# A minibinder against a DUF2147 protein from Robiginitomaculum

The target, a DUF2147 domain-containing protein or possibly one domain of it: MNSFSGNKNMRIQILLTAFAACWIAAPVHASDINVVGLWLTADGSAHVDIADCGDGTPCGTVVWVDPNQPGTGTDDNNPDPELKGQSIVGSKMLWGFKPNSEKWGSGKIYDARDGKTYKSKLKLTEDGKLNVKGCVGPFCKTLVWTRVAAE

The starting binder, a chain of 65 residues: DEELEEFVERLMELYRENPEEFREVLKENLGEDEEFDVDEEVSEEEFDEAADEIREALLRWLRRV

The predicted pose of the binder on its target:
């Protein structure tokens, strides 16, 4: 009858196994989104916060609207009945981008003033401004956004 | 507004014939703080399929000035 359970060799192997299991590499989630930050729109009417959508691509949310601008602060022209009348502050303005070298392409920009969504591209300029492009077919208009100074 | 619609139709025809001149004409009508360009990679089929959207966008952009 060998009911000897004093196996110090087994404890040493368990410790080695547990130590090896603790060395499983932690996940790395570095994102290189060069356009992240708080931006003032070209006409000065809004601040847009650009952040990671959760997949390494940029999303833009309206976080401030100039109170002196005409309108109700609601998205009255949105063609989606579930979104029509939503608050402009907190609404999504930029999404769906794909990386393209140093730029972001194939995205979308929504303009609450006309209720239209345009194809969009984003490019950070050498002087730290943001070229925000909106396109219909081959025709594109570019607006220049500037960073909002911190505090 | 029939004059603006006719102007937009001429612009769309000009794009097909002379994109460089189209760019200059539209730039003159959009104002100094807006930049306009043409994506040369859009096919004629893509242009034709989007023609109504293009017309509506040009009308909106030019009317807002």
């Amino acid at each position: 009858m060998n009911s000897f359970s004093g196996n110090k060799n087994m404890r040493i192997q368990i410790l080695l196994t547990a130590f090896a299991a603790c060395w499983i590499a932690a996940p790395v989630h570095a994102s290189d989104i060069n356009v992240v930050g708080l931006w003032l729109t070209a006409d000065g009417s809004a601040h847009v916060d650009i952040a990671d959508c959760g997949d390494g691509t940029p999303c833009g949310t309206v976080v401030w609207v100039d109170p002196n601008q005409p309108g109700t602060g609601t998205d009255d022209n949105n063609p989606d009945p579930e979104l029509k009348g939503q608050s402009i502050v907190g609404s999504k303005m930029l999404w769906g981008f794909k990386p393209n070298s140093e730029k972001w392409g194939s995205g979308k920009i929504y303009d609450a003033r006309d209720g239209k969504t345009y194809k969009s591209k984003l490019k950070l300029t050498e002087d730290g401004k943001l070229n925000v492009k909106g396109c219909v077919g081959p025709f594109c208009k570019t607006l220049v956004w500037t960073r909002v100074a911190a505090e | 507004d029939e004059e603006l619609e006719e102007f937009v139709e001429r612009l769309m025809e000009l794009y097909r014939e002379n994109p460089e001149e189209f760019r200059e004409v539209l730039k003159e009508n959009l104002g100094e703080d807006e930049e306009f360009d043409v994506d040369e990679e859009v096919s004629e089929e893509e242009f034709d399929e989007a023609a109504d959207e293009i017309r509506e966008a040009l009308l909106r952009w030019l009317r807002r000035v």

The site lay on the target's strands and loops between D114 and T142. Residues numbered above 100 belong to the target, and all others to the binder. Every structure and every effect on binding was computed, not measured. Each round mutated the parent, meaning the best design up to that point.

## The binder's helices and central strand

Round 1 made Y15F in helix 1, and with this mutation included the binder was predicted to underperform the parent. It removed only a hydroxyl. Neither the starting design nor the mutant could be placed reliably on the target, so no contact explained the difference.

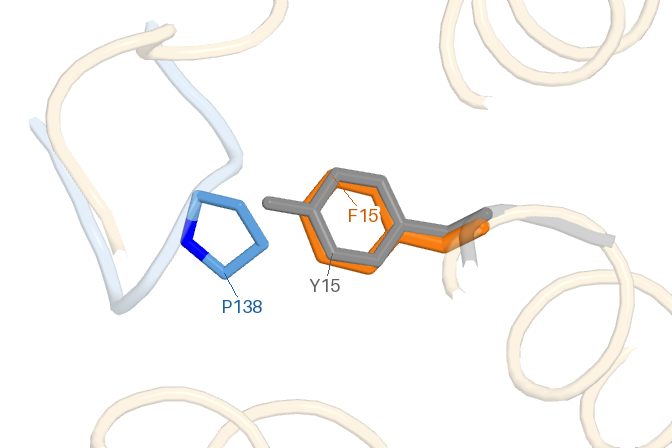
Y15F near target P138, with the old binder laid onto the new pose; in the close-ups the old side chain is gray, the new one orange and the target's residues blue. The close-ups each come from a single predicted structure, whose polar contacts are dashed; the text counts only contacts that most of the models share.

After D39I+R64E in round 2, both in loops, the predicted affinity was about the same. The mutant did settle into a pose, with I39 against K133 and C140, its backbone hydrogen-bonded to that of P138, and E64 in a salt bridge with K141. These plausible contacts brought no clear gain, and the starting design remained the parent.

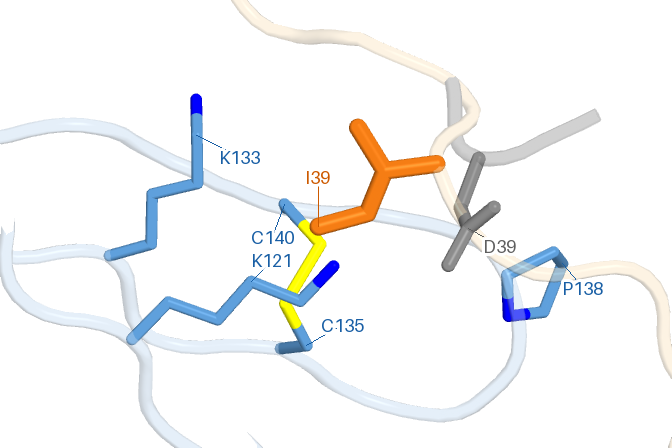
D39I with target K121, K133, C135, P138 and C140.

Carrying F36V+L58A, the round 3 binder was modelled to bind worse than the parent. The mutations shrank hydrophobic side chains in the strand and helix 3, perhaps weakening the binder's core. There was no dependable pose to check this against, and the two effects could not be separated.

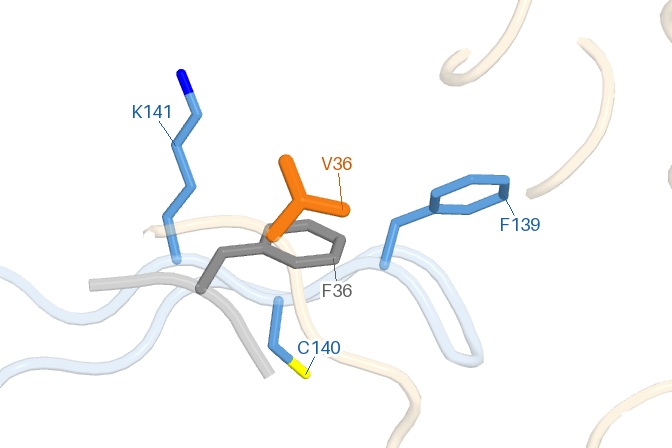
F36V with target F139, C140 and K141.

With F47I+W61L in round 4, predicted binding weakened. Two aromatic rings in helix 3 gave way to smaller aliphatic groups. Lost nonpolar surface was a possible cause, but the placement on the target was again uncertain.

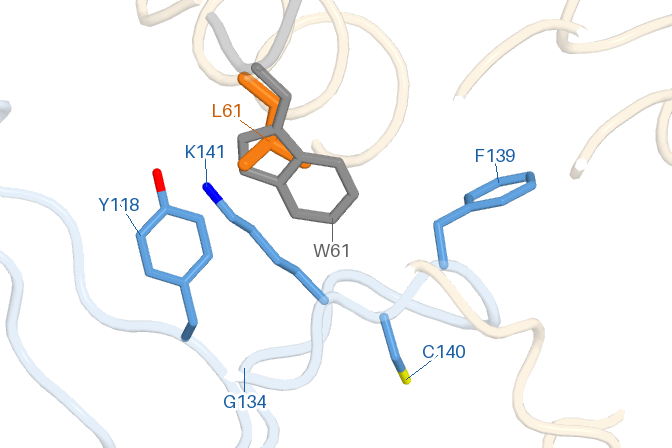
W61L with target Y118, G134, F139, C140 and K141.

## The strand's surroundings and helix 3

The E35R mutant of round 5 was expected to bind more avidly than the parent. The complex now had a defined pose, in which R35, in the loop leading into the strand, made a backbone hydrogen bond with T142. That bond needs no particular side chain, so the benefit may have been indirect, perhaps from removing a negative charge in a very acidic stretch. This became the parent.

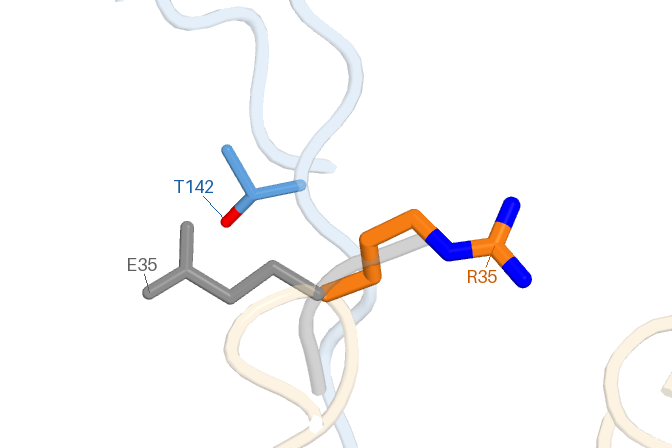
E35R with target T142.

Taken alone, E53L in round 6 gave a variant predicted to bind less tightly than the parent. E53, in helix 3, had only grazed V136, and with leucine the pose became unreliable. Leucine might seem a better neighbor for valine, and the contacts did not explain why it fared worse.

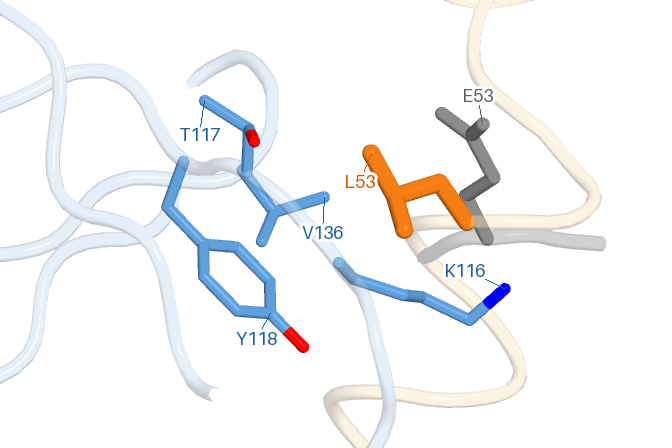
E53L with target K116, T117, Y118 and V136.

Round 7 introduced W61F, and the binder was predicted to fall far short of the parent. The tryptophan had spread across Y118, C135, V136, F139, C140 and K141, whereas phenylalanine left no convincing pose. This broad patch apparently needed the full indole, which would also fit the result for the pair containing W61L.

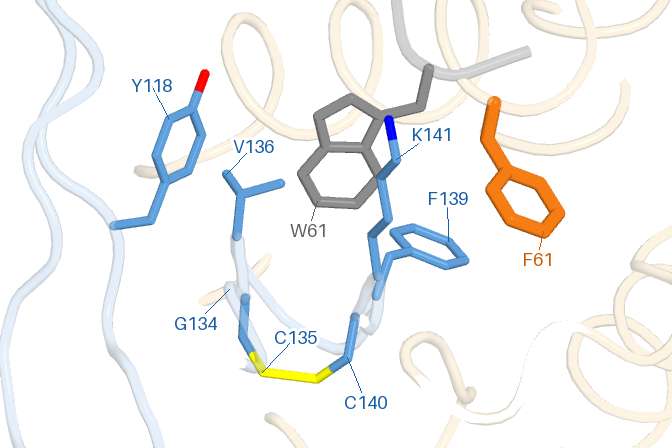
W61F laid onto the earlier design's pose, with target Y118, G134, C135, V136, F139, C140 and K141.

After M12I+R35P in round 8, the computed affinity was higher. Position 12, in helix 1, had no lasting target contact with either side chain. P35 merely brushed K141, giving up the backbone bond to T142, and V38 lost contact with P138. The contacts therefore did not explain the gain. Proline may have stiffened the loop, or isoleucine may have suited the fold. Both were carried forward.

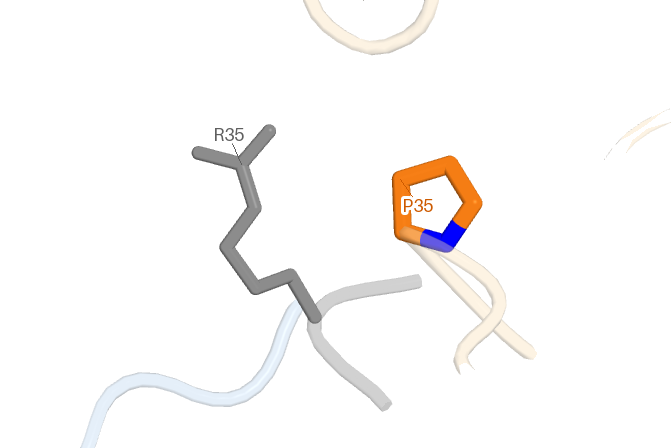
R35P, with the old binder laid onto the new pose and no target residue close enough to be drawn.

Carrying F22A+F36L, the round 9 binder was modelled to bind better than the parent. Both phenylalanines, in helix 2 and the strand, had rested against F139. A22 made no consistent contact, and L36 only skimmed F139, C140 and K141. Meanwhile L11 reached F139, and P35 gained both the backbone bond to T142 and contact with L143, although F47 lost F139 and D39 stopped packing against K133. I suspect that removing bulk let F139 and the adjoining strand seat differently. Neither mutation could be credited alone, and the pair entered the parent.

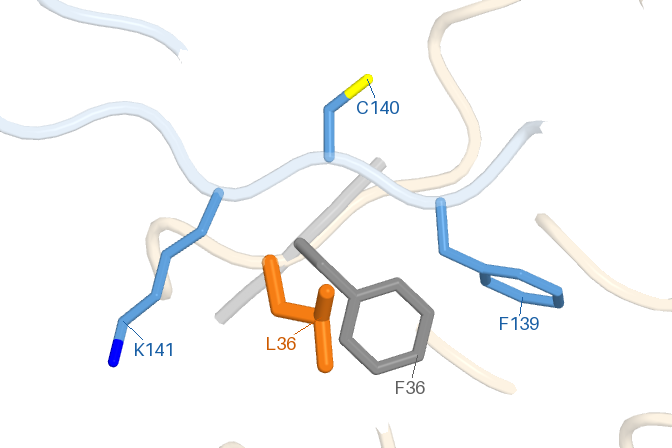
F36L with target F139, C140 and K141.

## Around target G137, P138 and F139

With L58M in round 10, predicted binding weakened. Methionine still reached F139 from helix 3, as leucine had, but P35 lost L143, and R60 lost its hydrogen bond to Y118 while moving away from the like-charged K116. Branched leucine probably held the helix in place better than the more flexible methionine.

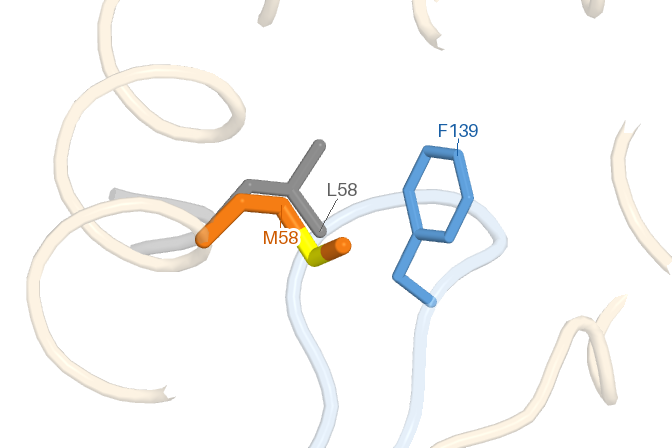
L58M with target F139.

The F47N mutant of round 11 was expected to bind far less avidly than the parent. The phenylalanine had lain against P138, a favorable pairing of aromatic and proline rings, while asparagine hardly reached G137 and P138. E40 also lost its salt bridge to K121 and both its backbone bond and its packing with P138. The ring seemed to support this whole corner of the interface.

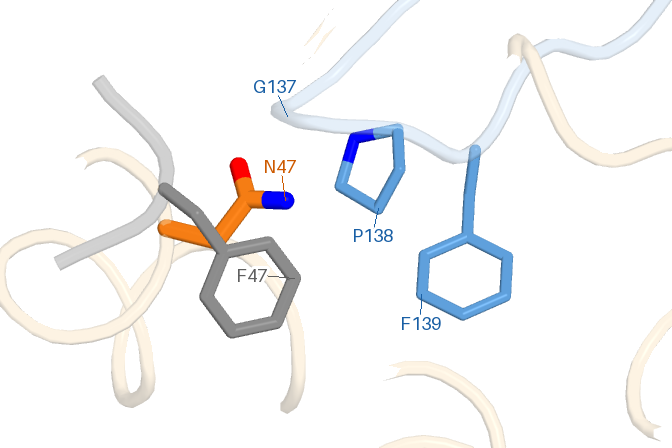
F47N with target G137, P138 and F139.

On its own, L58Q in round 12 was predicted to bind far less tightly than the parent. Leucine's contact with F139 gave way to a complex with no trustworthy pose. A polar amide was probably costly in this nonpolar spot. Together with the methionine variant and the pair containing L58A, this suggested that both hydrophobicity and shape mattered at position 58.

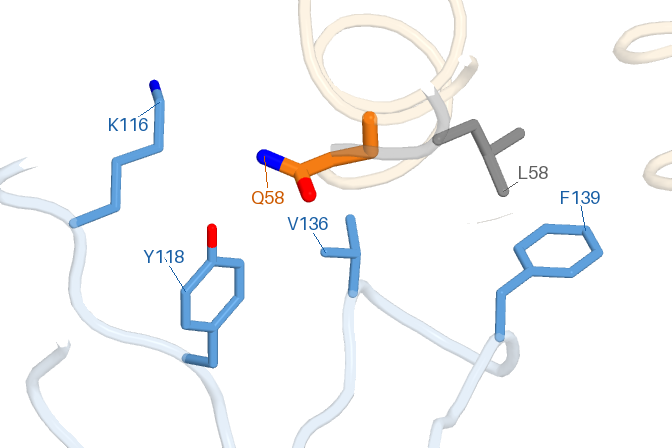
L58Q with target K116, Y118, V136 and F139.

Round 13 combined V42I+I54M, and the binder was predicted to underperform the parent. Loop residue 42 kept its contacts with G137 and P138. In helix 3, residue 54 kept V136 and F139 but traded G137 for P138. Farther away, P35 lost L143 and E40 lost C140. The slightly larger or longer side chains may have nudged the target loop out of its seat, though either could have been responsible.

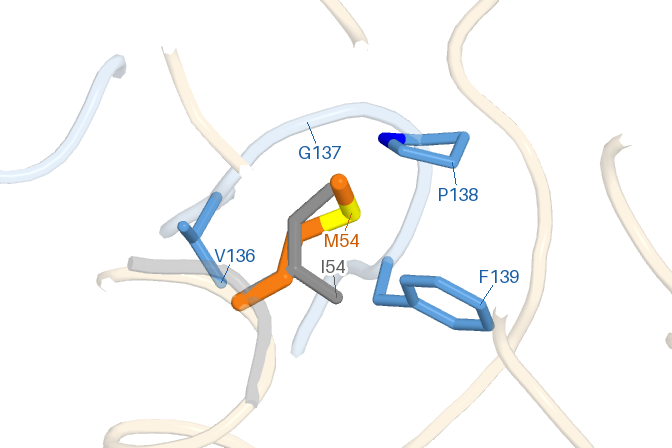
I54M with target V136, G137, P138 and F139.

After L11Q in round 14, the computed affinity was lower. Leucine had pressed against F139 from helix 1, and glutamine made only glancing contact. As at position 58, the target's ring appeared to prefer hydrocarbon to an amide.

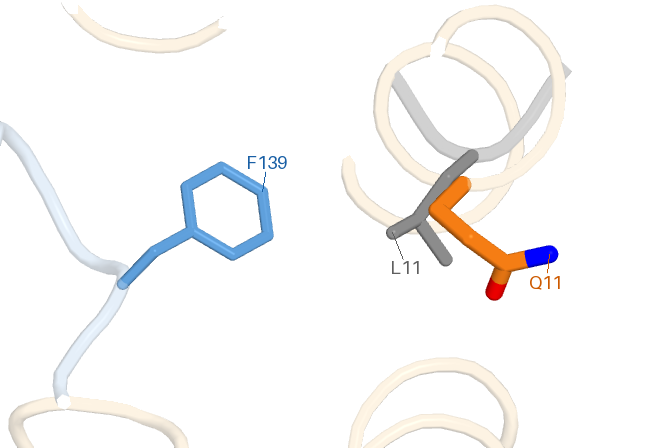
L11Q with target F139.

Carrying Y15F, now on a parent with a defined pose, the round 15 binder was modelled to bind worse. Both rings contacted P138 and F139, so the contacts offered no explanation. The result matched round 1 and pointed to some role for the hydroxyl, although no hydrogen bond from it to the target was identified.

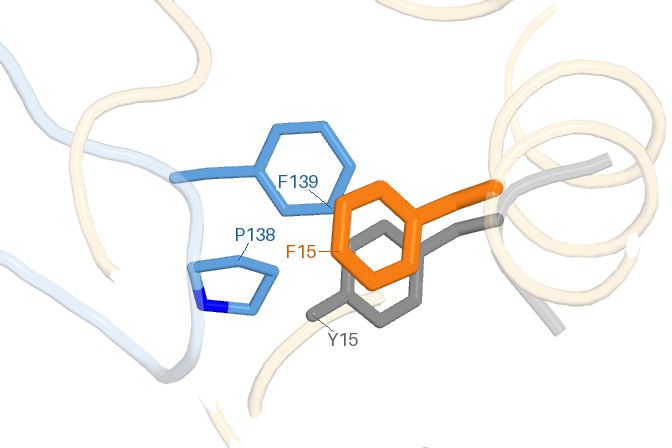
Y15F with target P138 and F139.

## The flanks of the site

With Y15L+R60Y in round 16, predicted binding weakened sharply. In the parent, Y15 lay against P138 and F139, while R60 in helix 3 formed a salt bridge with D114 and a hydrogen bond to Y118, despite lying close to the positive K116. The mutant could not be positioned with confidence. Losing the ring at 15, the charge at 60, or both could have accounted for this.

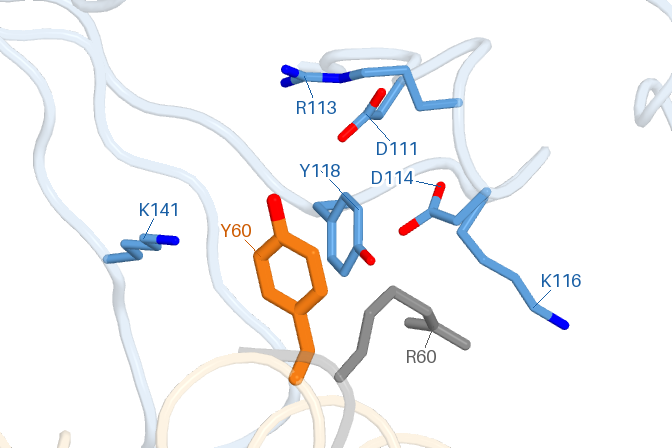
R60Y laid onto the earlier design's pose, with target D111, R113, D114, K116, Y118 and K141.

The P35E mutant of round 17 was expected to bind less avidly than the parent. The restored glutamate kept the backbone bond to T142 but lacked proline's contacts with K141 and L143. D39 gained packing against K133, E40 lost C140, and R60 moved away from K116. Glutamate had now ranked below both arginine and proline, so the backbone bond alone did not seem to decide this position. Proline's rigidity and nonpolar ring probably helped.

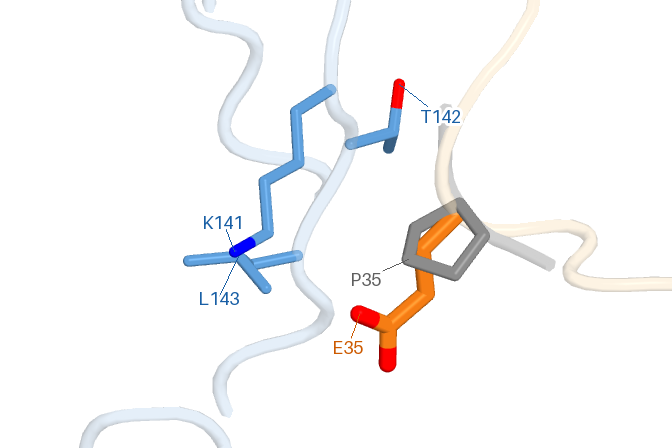
P35E with target K141, T142 and L143.

Taken together, D37W+V42A in round 18 gave a variant predicted to bind far less tightly than the parent. W37 kept the strand's backbone bond to C140 and added packing against K133, C140 and T142, while A42 retained P138 but lost G137. The salt bridges from D39 to K133 and from E40 to K121 disappeared, with D39 and E41 pairing with K121 instead. D39 also gained P138, and P35 lost L143. The new contacts apparently did not make up for a rearranged acidic loop, though neither mutation was tested alone.

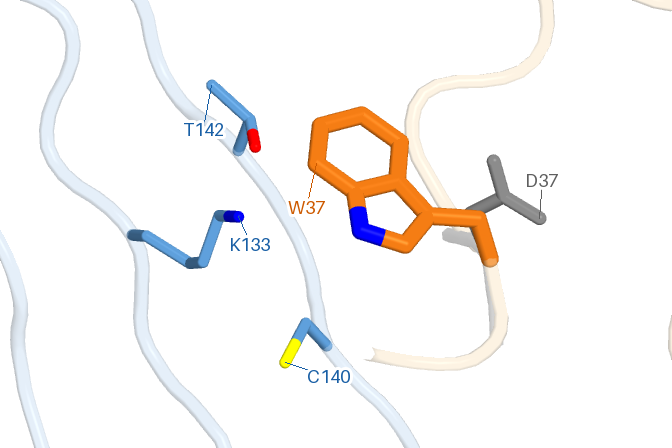
D37W with target K133, C140 and T142.

Round 19 made A57V in helix 3, and the binder was predicted to outbind the parent. Alanine had touched only V136, whereas valine also reached K116 and Y118, probably filling spare room between them. R60 lost its hydrogen bond to Y118 but also its proximity to the like-charged K116, and W61 lost F139. The mutation was kept.

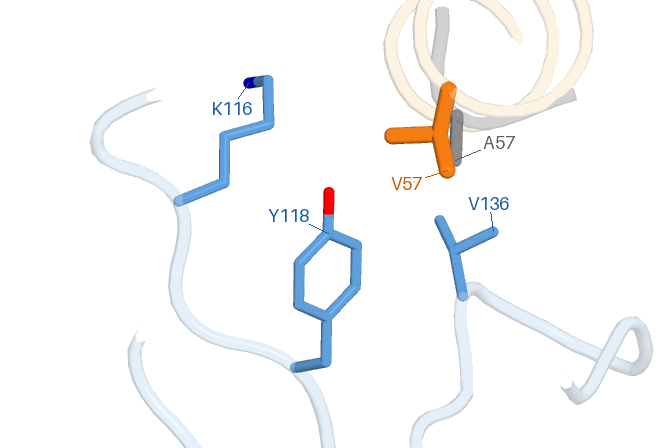
A57V with target K116, Y118 and V136.

## What the target wants

The round 19 design was the best overall. It differed from the start by M12I+F22A+E35P+F36L+A57V, had a confidently modelled interface, and was predicted to bind far better.

Its sequence: DEELEEFVERLIELYRENPEEAREVLKENLGEDEPLDVDEEVSEEEFDEAADEIREVLLRWLRRV

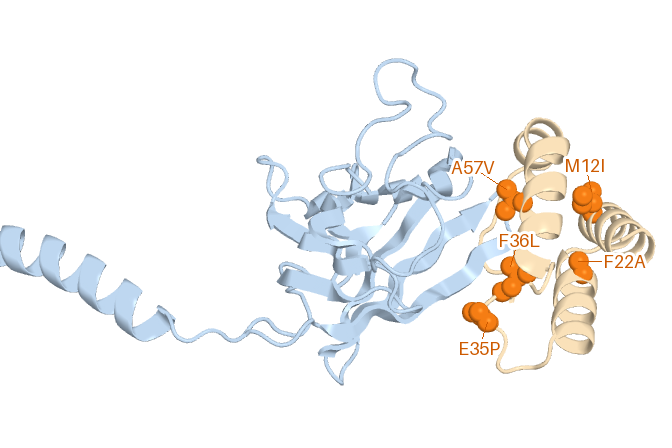
The whole final complex, with the target pale blue, the binder pale orange and the side chains that differ from the start as orange spheres.

The predictions favored a fitted nonpolar cradle for the target's V136 to F139. Leucines at binder positions 11 and 58 met F139, tyrosine at 15 and phenylalanine at 47 met P138, and V42 and I54 lay against G137 and its neighbors. Beside this cradle, they favored valine at 57 against K116, Y118 and V136, and tryptophan at 61 across Y118, V136, C140 and K141.

Along the edge, the best model had backbone hydrogen bonds from P35 to T142, from D37 to C140, and from D39 and E40 to P138. Salt bridges joined D39 to K133, E40 to K121, E56 to K116 and R60 to D114, although none was tested in isolation.

The predictions argued against polar amides at 11, 47 and 58, methionine at 58, a smaller ring at 61, phenylalanine at 15, glutamate at 35 and leucine at 53. Extra bulk was no general remedy, since shrinking 22 and 36 together was favored, while the pair that put tryptophan at 37 was not. The one isolated gain from added nonpolar bulk came from a modest step, alanine to valine, at a position already facing the target.